# Side-chain changes in a minibinder against a DUF2793 domain-containing protein

The target was a DUF2793 domain-containing protein from Pseudomonadota, possibly a single domain of it.

Target sequence: MPAVNDPCWRDASGVAALELPFRVTLPDGSTRTDPSQWSEDADVLAATGWARSTLTQADIDLLFPAPPAPSWLDAGYQTPDGWRLGWQADDVALLTGLYVLAARANQLGMTQPCVVTDMSGERHTLTFAEFEALMLAYGAARAAASAGGEA

Starting minibinder sequence: MSERERERKRRLRERIEILLRMLEGVKEGHLEAQREAERRGEEPDKDEVRDFIEEFLELRDEVAEVRRELRQ

The two are predicted to dock like this:
Amino acid sequence: MPAVNDPCWRDASGVAALELPFRVTLPDGSTRTDPSQWSEDADVLAATGWARSTLTQADIDLLFPAPPAPSWLDAGYQTPDGWRLGWQADDVALLTGLYVLAARANQLGMTQPCVVTDMSGERHTLTFAEFEALMLAYGAARAAASAGGEA
Amino acid sequence: MSERERERKRRLRERIEILLRMLEGVKEGHLEAQREAERRGEEPDKDEVRDFIEEFLELRDEVAEVRRELRQ
């Protein structure tokens, strides 16, 4: 990974790059290919708007963004049977949406088995009563993890 | 990971976002239909509830398929 002050290229907009583009179009409409050739001509290079420069920390942060920090959300909820339900936003959306509809179906006497998918991709078929109890535990555990995972 | 692989995964994540918005729309449409029936003092239409459930489950299955492709 490059460091602050390592050489780079900078375009007319101020954006740093480690390599020049393969193809450029000059103001006269002509094109050049192969930057090992066209960048050696100072007049051609100037016409492209690219210039030699050095990296700042801001440039490095944009070119190599840090991966997201692991979060308490990555753990998920472990059921008593040992499988895990995800706590990410999309996991919550799928589970809460299923619960809203399943609860309404149950209220109307249309109760059907509820199928949930765990973090490994395995499906688990639950009665509505089991699913409802699971969602209460899931939500309570997620709230507790959120409060304790602030660190 | 290659640039093609990064672009493939980016497209799959975008597809999940679209599907999640559609799932939210199905849920909200159901809740609005429920509120409207309650305002009118009407019994719920079980066929309508079944249709919302079926639509939700179809979209959920599409999310599962995209998640499976992301793991590849």
């Amino acid at each position: 990974m490059p460091a602050v002050n390592d050489p780079c290229w900078r375009d007319a907009s101020g954006v740093a790059a480690l390599e020049l583009p393969f193809r450029v179009t000059l103001p006269d409409g002509s094109t050049r290919t192969d930057p090992s050739q066209w960048s050696e001509d100072a007049d051609v290079l100037a016409a492209t708007g690219w210039a030699r420069s050095t990296l700042t920390q801001a440039d490095i942060d944009l070119l190599f963004p840090a991966p997201p920090a692991p979060s308490w959300l990555d753990a998920g909820y472990q059921t008593p049977d040992g499988w895990r339900l995800g706590w990410q936003a999309d996991d919550v959306a799928l589970l809460t949406g299923l619960y809203v509809l399943a609860a309404r179906a149950n209220q109307l006497g249309m109760t059907q088995p509820c199928v949930v998918t765990d973090m490994s991709g395995e499906r688990h078929t639950l009665t509505f009563a089991e699913f409802e109890a699971l969602m209460l535990a899931y939500g309570a555990a997620r709230a507790a993890a959120s409060a304790g995972g602030e660190a | 990971m290659s640039e093609r692989e990064r672009e493939r995964k980016r497209r799959l994540r975008e597809r999940i976002e679209i599907l999640l918005r559609m799932l939210e729309g199905v849920k909200e449409g159901h809740l609005e239909a429920q509120r409207e029936a309650e305002r009118r003092g009407e019994e719920p239409d079980k066929d309508e509830v079944r249709d919302f459930i079926e639509e939700f489950l179809e979209l959920r299955d599409e999310v599962a398929e995209v998640r499976r492709e992301l793991r590849q």

All structures, and all effects of changes on binding, were computed rather than measured.

## 1. L57I and D61L

The first variant combined L57I and D61L in the binder's second helix, and its predicted hold on the target was far looser. In the starting design, binder D61 formed a salt bridge with target R123, while binder L57 only grazed target L98. The variant could not be placed on the target with confidence, so its new contacts were unknown. Leucine cannot replace a carboxylate as a partner for arginine, which may explain the loss, although the β-branched isoleucine could also have contributed. The starting design remained the baseline.

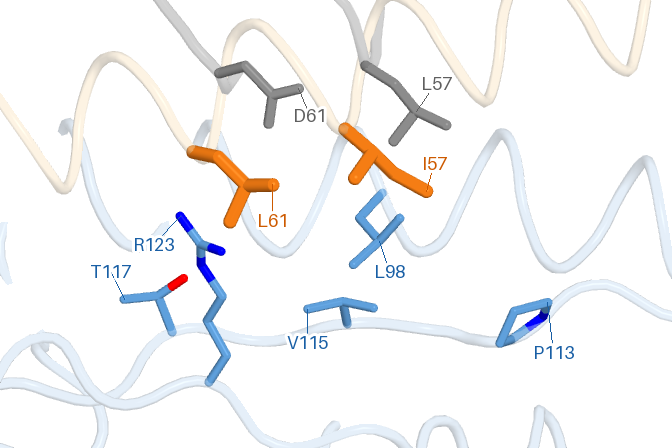
D61L and L57I near target L98, V115 and R123, with old side chains in gray, new ones in orange and target residues in blue. In every panel, a dashed line is a polar contact in that particular model; the text goes by what most predictions agree on, which may be fewer bonds.

## 2. L20A and R60Q

When L20A in the first helix was tried with R60Q in the second, modelled binding dropped. Binder L20 had rested against target D90, and binder R60 had lain on target L94 while hydrogen bonding to the backbone of target V115. No reliable arrangement of the new complex emerged. Both changes shortened a contacting side chain, and this variant alone could not separate their effects. The pair was not kept.

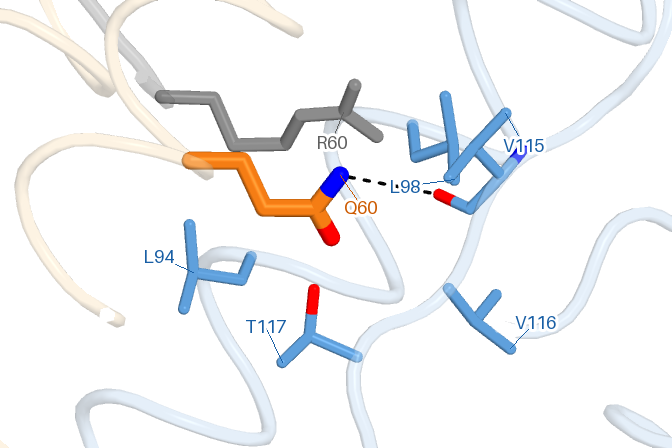
R60Q beside target L94, L98 and V115 to T117.

## 3. R60Q

Made alone, R60Q was predicted to improve binding greatly. Glutamine gave up the arginine's packing against target L94 but preserved the hydrogen bond to the backbone of V115, in a target strand. Elsewhere, binder V49 met target A105, binder I53 met target Q112, and binder R71 gained a hydrogen bond to the backbone of target S120, although binder R67 lost its salt bridge to target D90.

A shorter, neutral side chain may have satisfied the strand's backbone while letting the whole helix settle more favorably. This variant became the baseline. Since it differed from the preceding one only at position 20, it also implicated L20A in that loss.

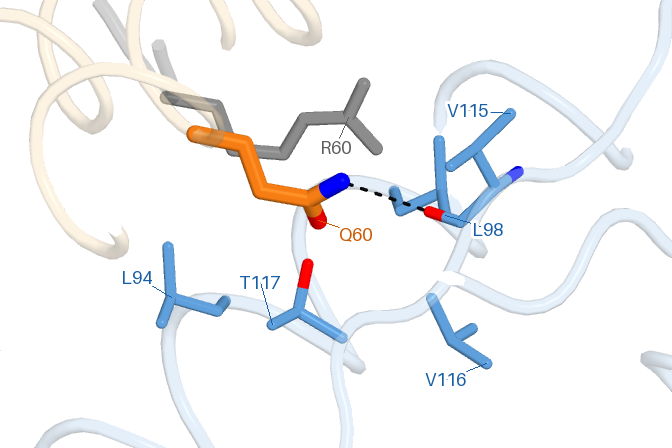
R60Q with target V115 and the surrounding L94, L98, V116 and T117.

## 4. L20A and L57N

Adding L20A and L57N probably made a much worse binder. On the new baseline, binder L20 touched both D90 and L94 of the target helix, whereas alanine reached only D90. Binder L57 had brushed target L98 and V115, and asparagine kept just the light touch on L98. New packing by binder I16, K27 and Q60 did not compensate. Both changes removed nonpolar surface from beside target leucines, a plausible cause of the decline, and neither was carried forward.

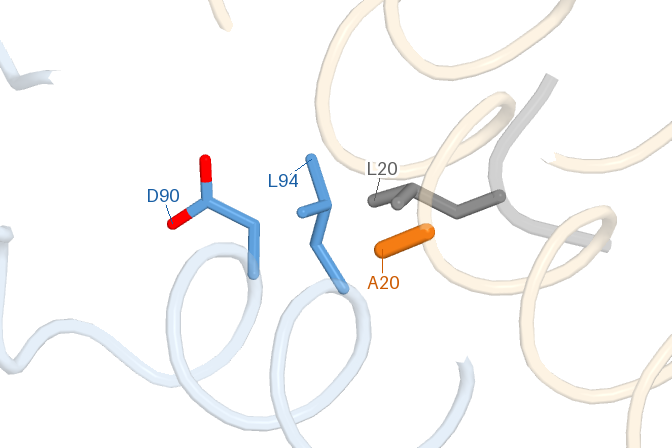
L20A opposite target D90 and L94.

## 5. E5D and F52K

The next changes were E5D and F52K, and their computed effect was a tighter hold. Binder position 5, early in the first helix, had no persistent contact with the target as either acid. At position 52 in the second helix, lysine only skimmed target L101, as phenylalanine had. The contacts therefore did not explain the gain. Lysine may have suited a partly exposed site better than an aromatic ring, but neither change was tested alone. Both entered the baseline.

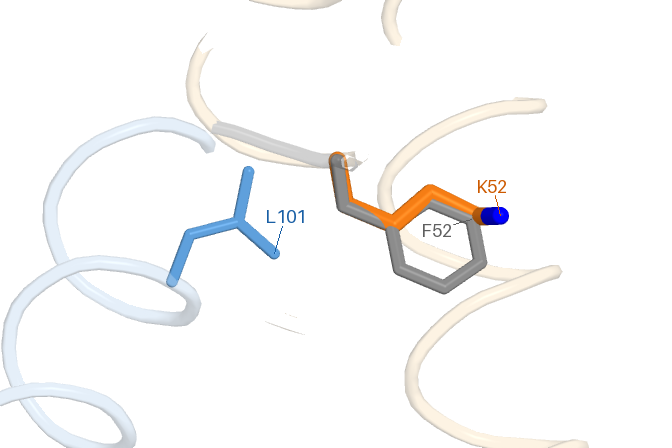
F52K near target L101.

## 6. K46W and L57Y

With K46W and L57Y, binding fell sharply in the model. Binder K46, at the start of the second helix, had packed against target L108 and M110 and hydrogen bonded to the L108 backbone. Tryptophan kept the packing without that bond. Tyrosine at binder position 57 turned glancing contacts with target L98 and V115 into full packing and added hydrogen bonds to the backbone of target P113 and V115.

New salt bridges also appeared elsewhere, yet binder V49 and I53 lost their contacts with target A105 and L101, respectively. The larger rings may have shifted the second helix out of its seat, so that local gains came at the cost of overall fit. The baseline was retained.

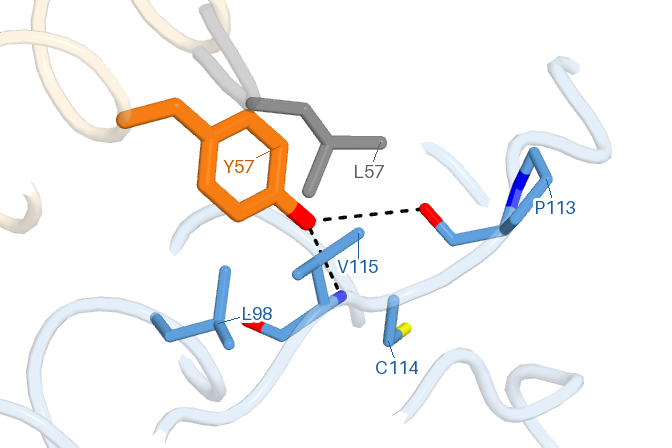
L57Y among target L98, P113, C114 and V115.

## 7. H30F and V49L

H30F and V49L together were expected to leave binding essentially untouched. Phenylalanine at position 30 of the binder's first helix lay against target L101 and R104 just as histidine had, suggesting that either flat ring could serve. Leucine at binder position 49 kept the valine's contact with target M110 but lost target A105, and binder F56 slipped off target L94. Opposing effects of the two changes could not be excluded, and neither was adopted.

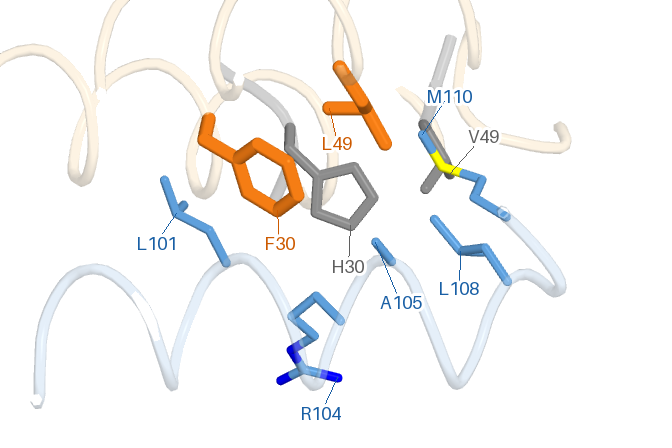
H30F and V49L facing target L101, R104, A105, L108 and M110.

## 8. V63I

V63I, in the second helix, probably yielded a worse binder. Valine had made only marginal contact with target L94, and isoleucine packed against it more fully. More contact between nonpolar side chains is often favorable, so the contacts offered no direct explanation. One possibility was crowding around target L94, which binder L20 and F56 already touched. Valine stayed in the baseline.

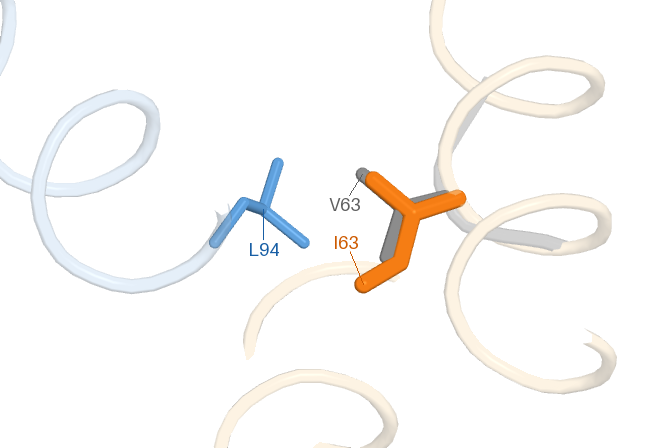
V63I next to target L94.

## 9. R67N

The change R67N left the binder's predicted grip much looser. Binder R67, toward the end of the second helix, had formed a salt bridge with target D91, whereas asparagine made no lasting contact. Binder Q60 and V63 picked up packing against target L94 as binder L20 lost it. Asparagine has neither the charge nor the reach of arginine, and this acidic part of the target helix appeared to call for one or both. The change was discarded.

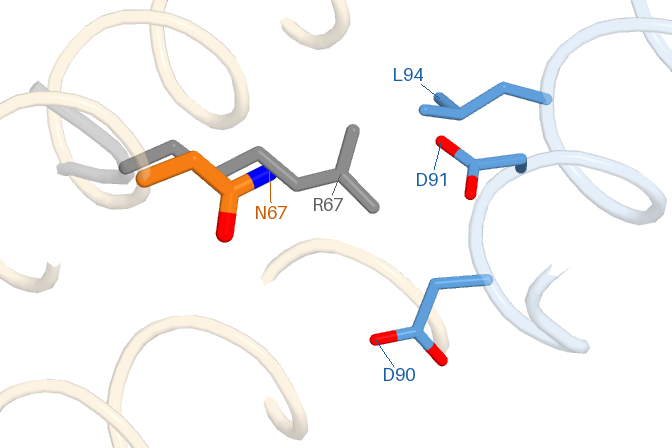
R67N near target D90, D91 and L94.

## 10. F56D and Q60R

F56D was tried together with the reversion Q60R, and computed binding declined. Binder F56 had spread across target L94, G97, L98 and L101, a nonpolar stretch of helix where glycine leaves room for a ring. Aspartate touched only L101. The restored arginine packed against target L98 and hydrogen bonded to the backbone of target L94 instead of V115. Placing a carboxylate against leucines was probably costly, but glutamine had already outperformed arginine at position 60, so the loss could not be assigned to F56D alone. The baseline stood.

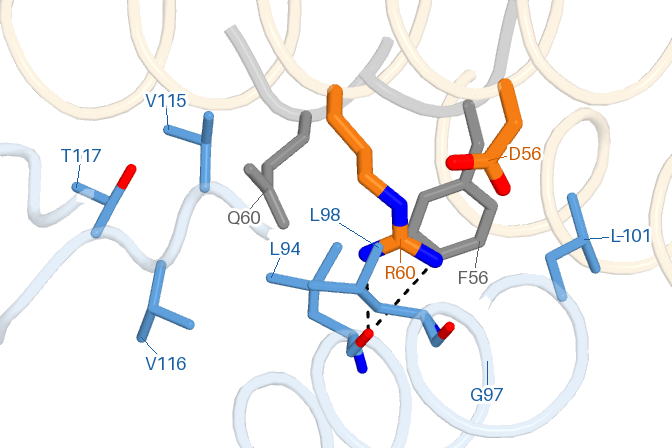
F56D and Q60R with target L94, G97, L98, L101 and V115.

## 11. E17A and E32R

Introducing E17A and E32R into the first helix was predicted to improve binding. Neither position made sustained contact with the target before or after, leaving the gain unexplained by contacts. Alanine favors helix formation, and the pair made the binder's net charge more positive, so an indirect effect on the fold or its electrostatics was conceivable. Both changes were carried forward, with their separate contributions unknown.

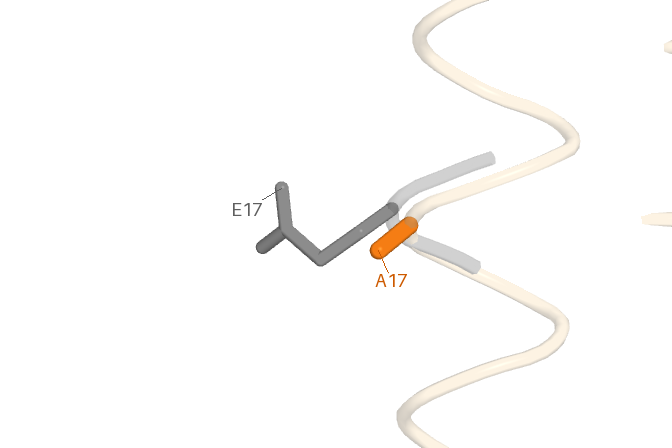
E17A on the binder, with no target residue near enough to be drawn.

## 12. H30K

H30K probably produced a far poorer binder. Histidine had packed against target L101 and R104, and lysine scarcely touched either. A flexible chain offers no flat face, and its positive charge may have been repelled by the target arginine. Together with the tolerance of phenylalanine in variant 7, this suggested that the site favored a largely uncharged ring. Histidine was retained.

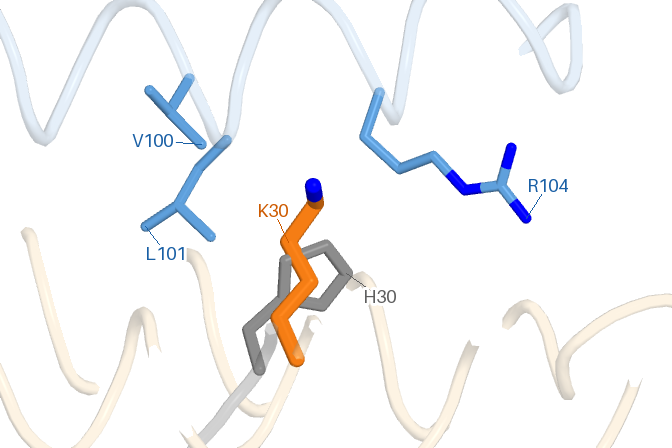
H30K opposite target V100, L101 and R104.

## 13. A33L and E43D

The changes A33L and E43D gave a looser modelled hold. Binder position 33, in the first helix, had no stable target contact as alanine or leucine. In the binder's connecting loop, D43 packed against target L108, where E43 had made no regular contact. Binder P44 gained target R104 and binder V49 gained target L108, but distant binder R71 lost its hydrogen bond to the backbone of target S120. Closer contact near the loop may have been traded against fit at the opposite end. Neither change was kept.

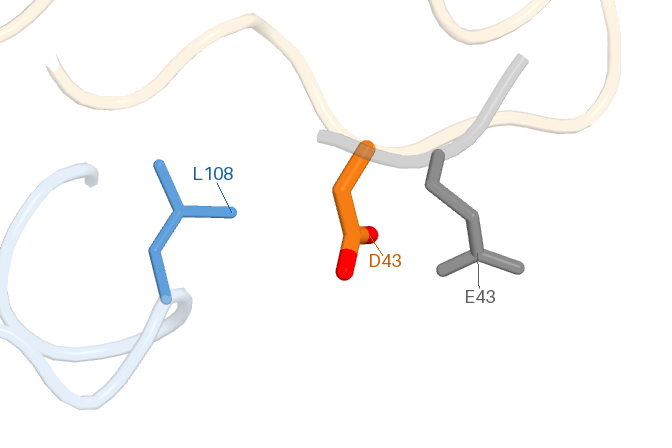
E43D beside target L108.

## 14. L20A and E38S

When L20A was paired with E38S, predicted binding dropped steeply. Alanine again kept target D90 and lost target L94, while serine gave up the faint contact between binder E38 and target R104. Binder I16, E24 and K27 gained packing against target D90, A93 and G97, respectively, as though the first helix had leaned into the vacated space. E38S could not be cleared of blame, but the result agreed with the earlier evidence for leucine at position 20. The baseline was unchanged.

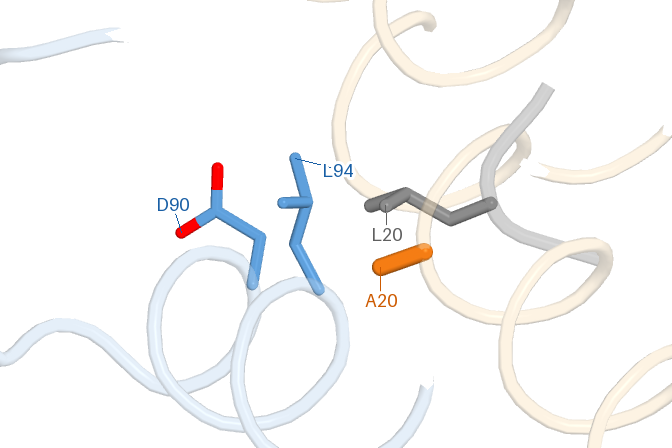
L20A with target D90 and L94 alongside.

## 15. A33L and Q34D

A33L combined with Q34D was expected to compromise binding. Binder Q34 had rested against target R104, and aspartate kept that contact while adding a salt bridge. Binder L33 again found no consistent partner, binder E43 gained target L108, and binder L31 lost target V100. An exposed salt bridge may have offered too little to offset aspartate's poor helix propensity. Alternatively, A33L, shared with variant 13, may have carried a cost of its own. The pair was set aside.

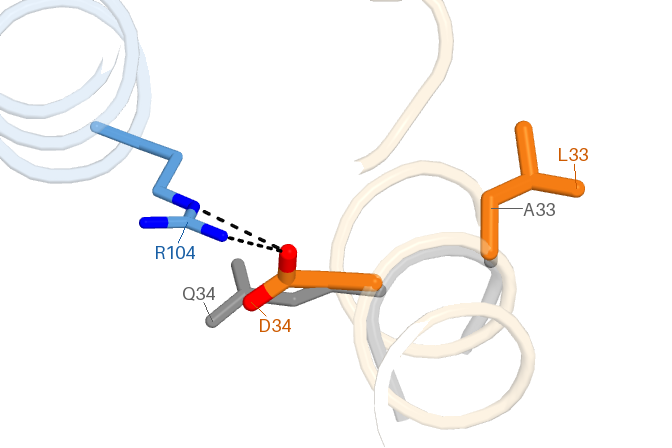
Q34D and A33L near target R104.

## 16. R71K

R71K, at the end of the second helix, was probably neutral for binding. Arginine had hydrogen bonded to the backbone of M119 and S120 in a target loop, and lysine kept only the bond to M119. Either long, basic donor seemed adequate here, which also suggested that losing the S120 bond was not enough to explain variant 13. Arginine remained.

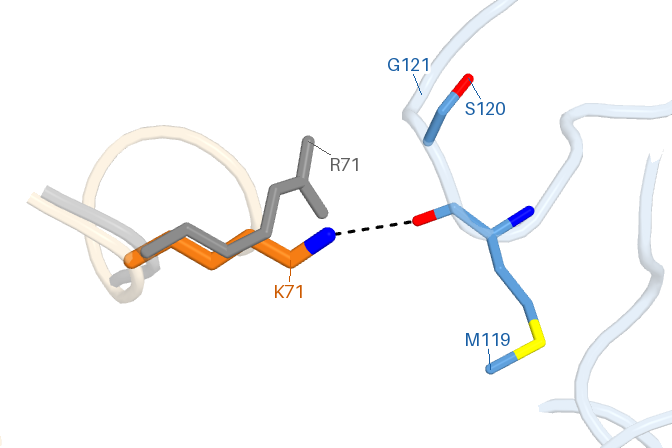
R71K beside target M119, S120 and G121.

## The final design and the target's preferences

The best design overall was variant 11, which carried E5D, E17A, E32R, F52K and R60Q. It was predicted to bind far better than the starting design, with a confidently modelled interface.

Final sequence: MSERDRERKRRLRERIAILLRMLEGVKEGHLRAQREAERRGEEPDKDEVRDKIEEFLELQDEVAEVRRELRQ

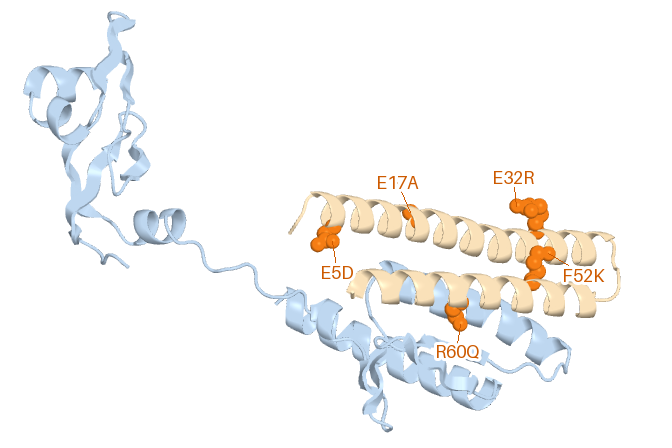
The final complex, with the target in pale blue, the binder in pale orange and side chains that differ from the start as orange spheres.

The predictions favored nonpolar coverage of the target helix: leucine at binder position 20 against target L94, an uncharged ring at 30 against target L101 and R104, and probably phenylalanine at 56 over target G97 and its neighboring leucines, supported by binder V49 and I53. Around this core, they favored glutamine at 60 for the backbone of target V115, arginine at 67 for target D91, and either arginine or lysine at 71 for the target loop. Binder K46 and D61, bonded to target L108 and R123 respectively, also seemed worth preserving, although each was changed only alongside position 57.

The predictions disfavored alanine at binder position 20, lysine at 30, isoleucine at 63 and asparagine at 67, as well as every combination that replaced binder L57 or A33. Several variants gained contacts and still fared worse, while two improved through positions that hardly met the target. On balance, the predictions favored preserving the fit of the existing core over adding bulk to it.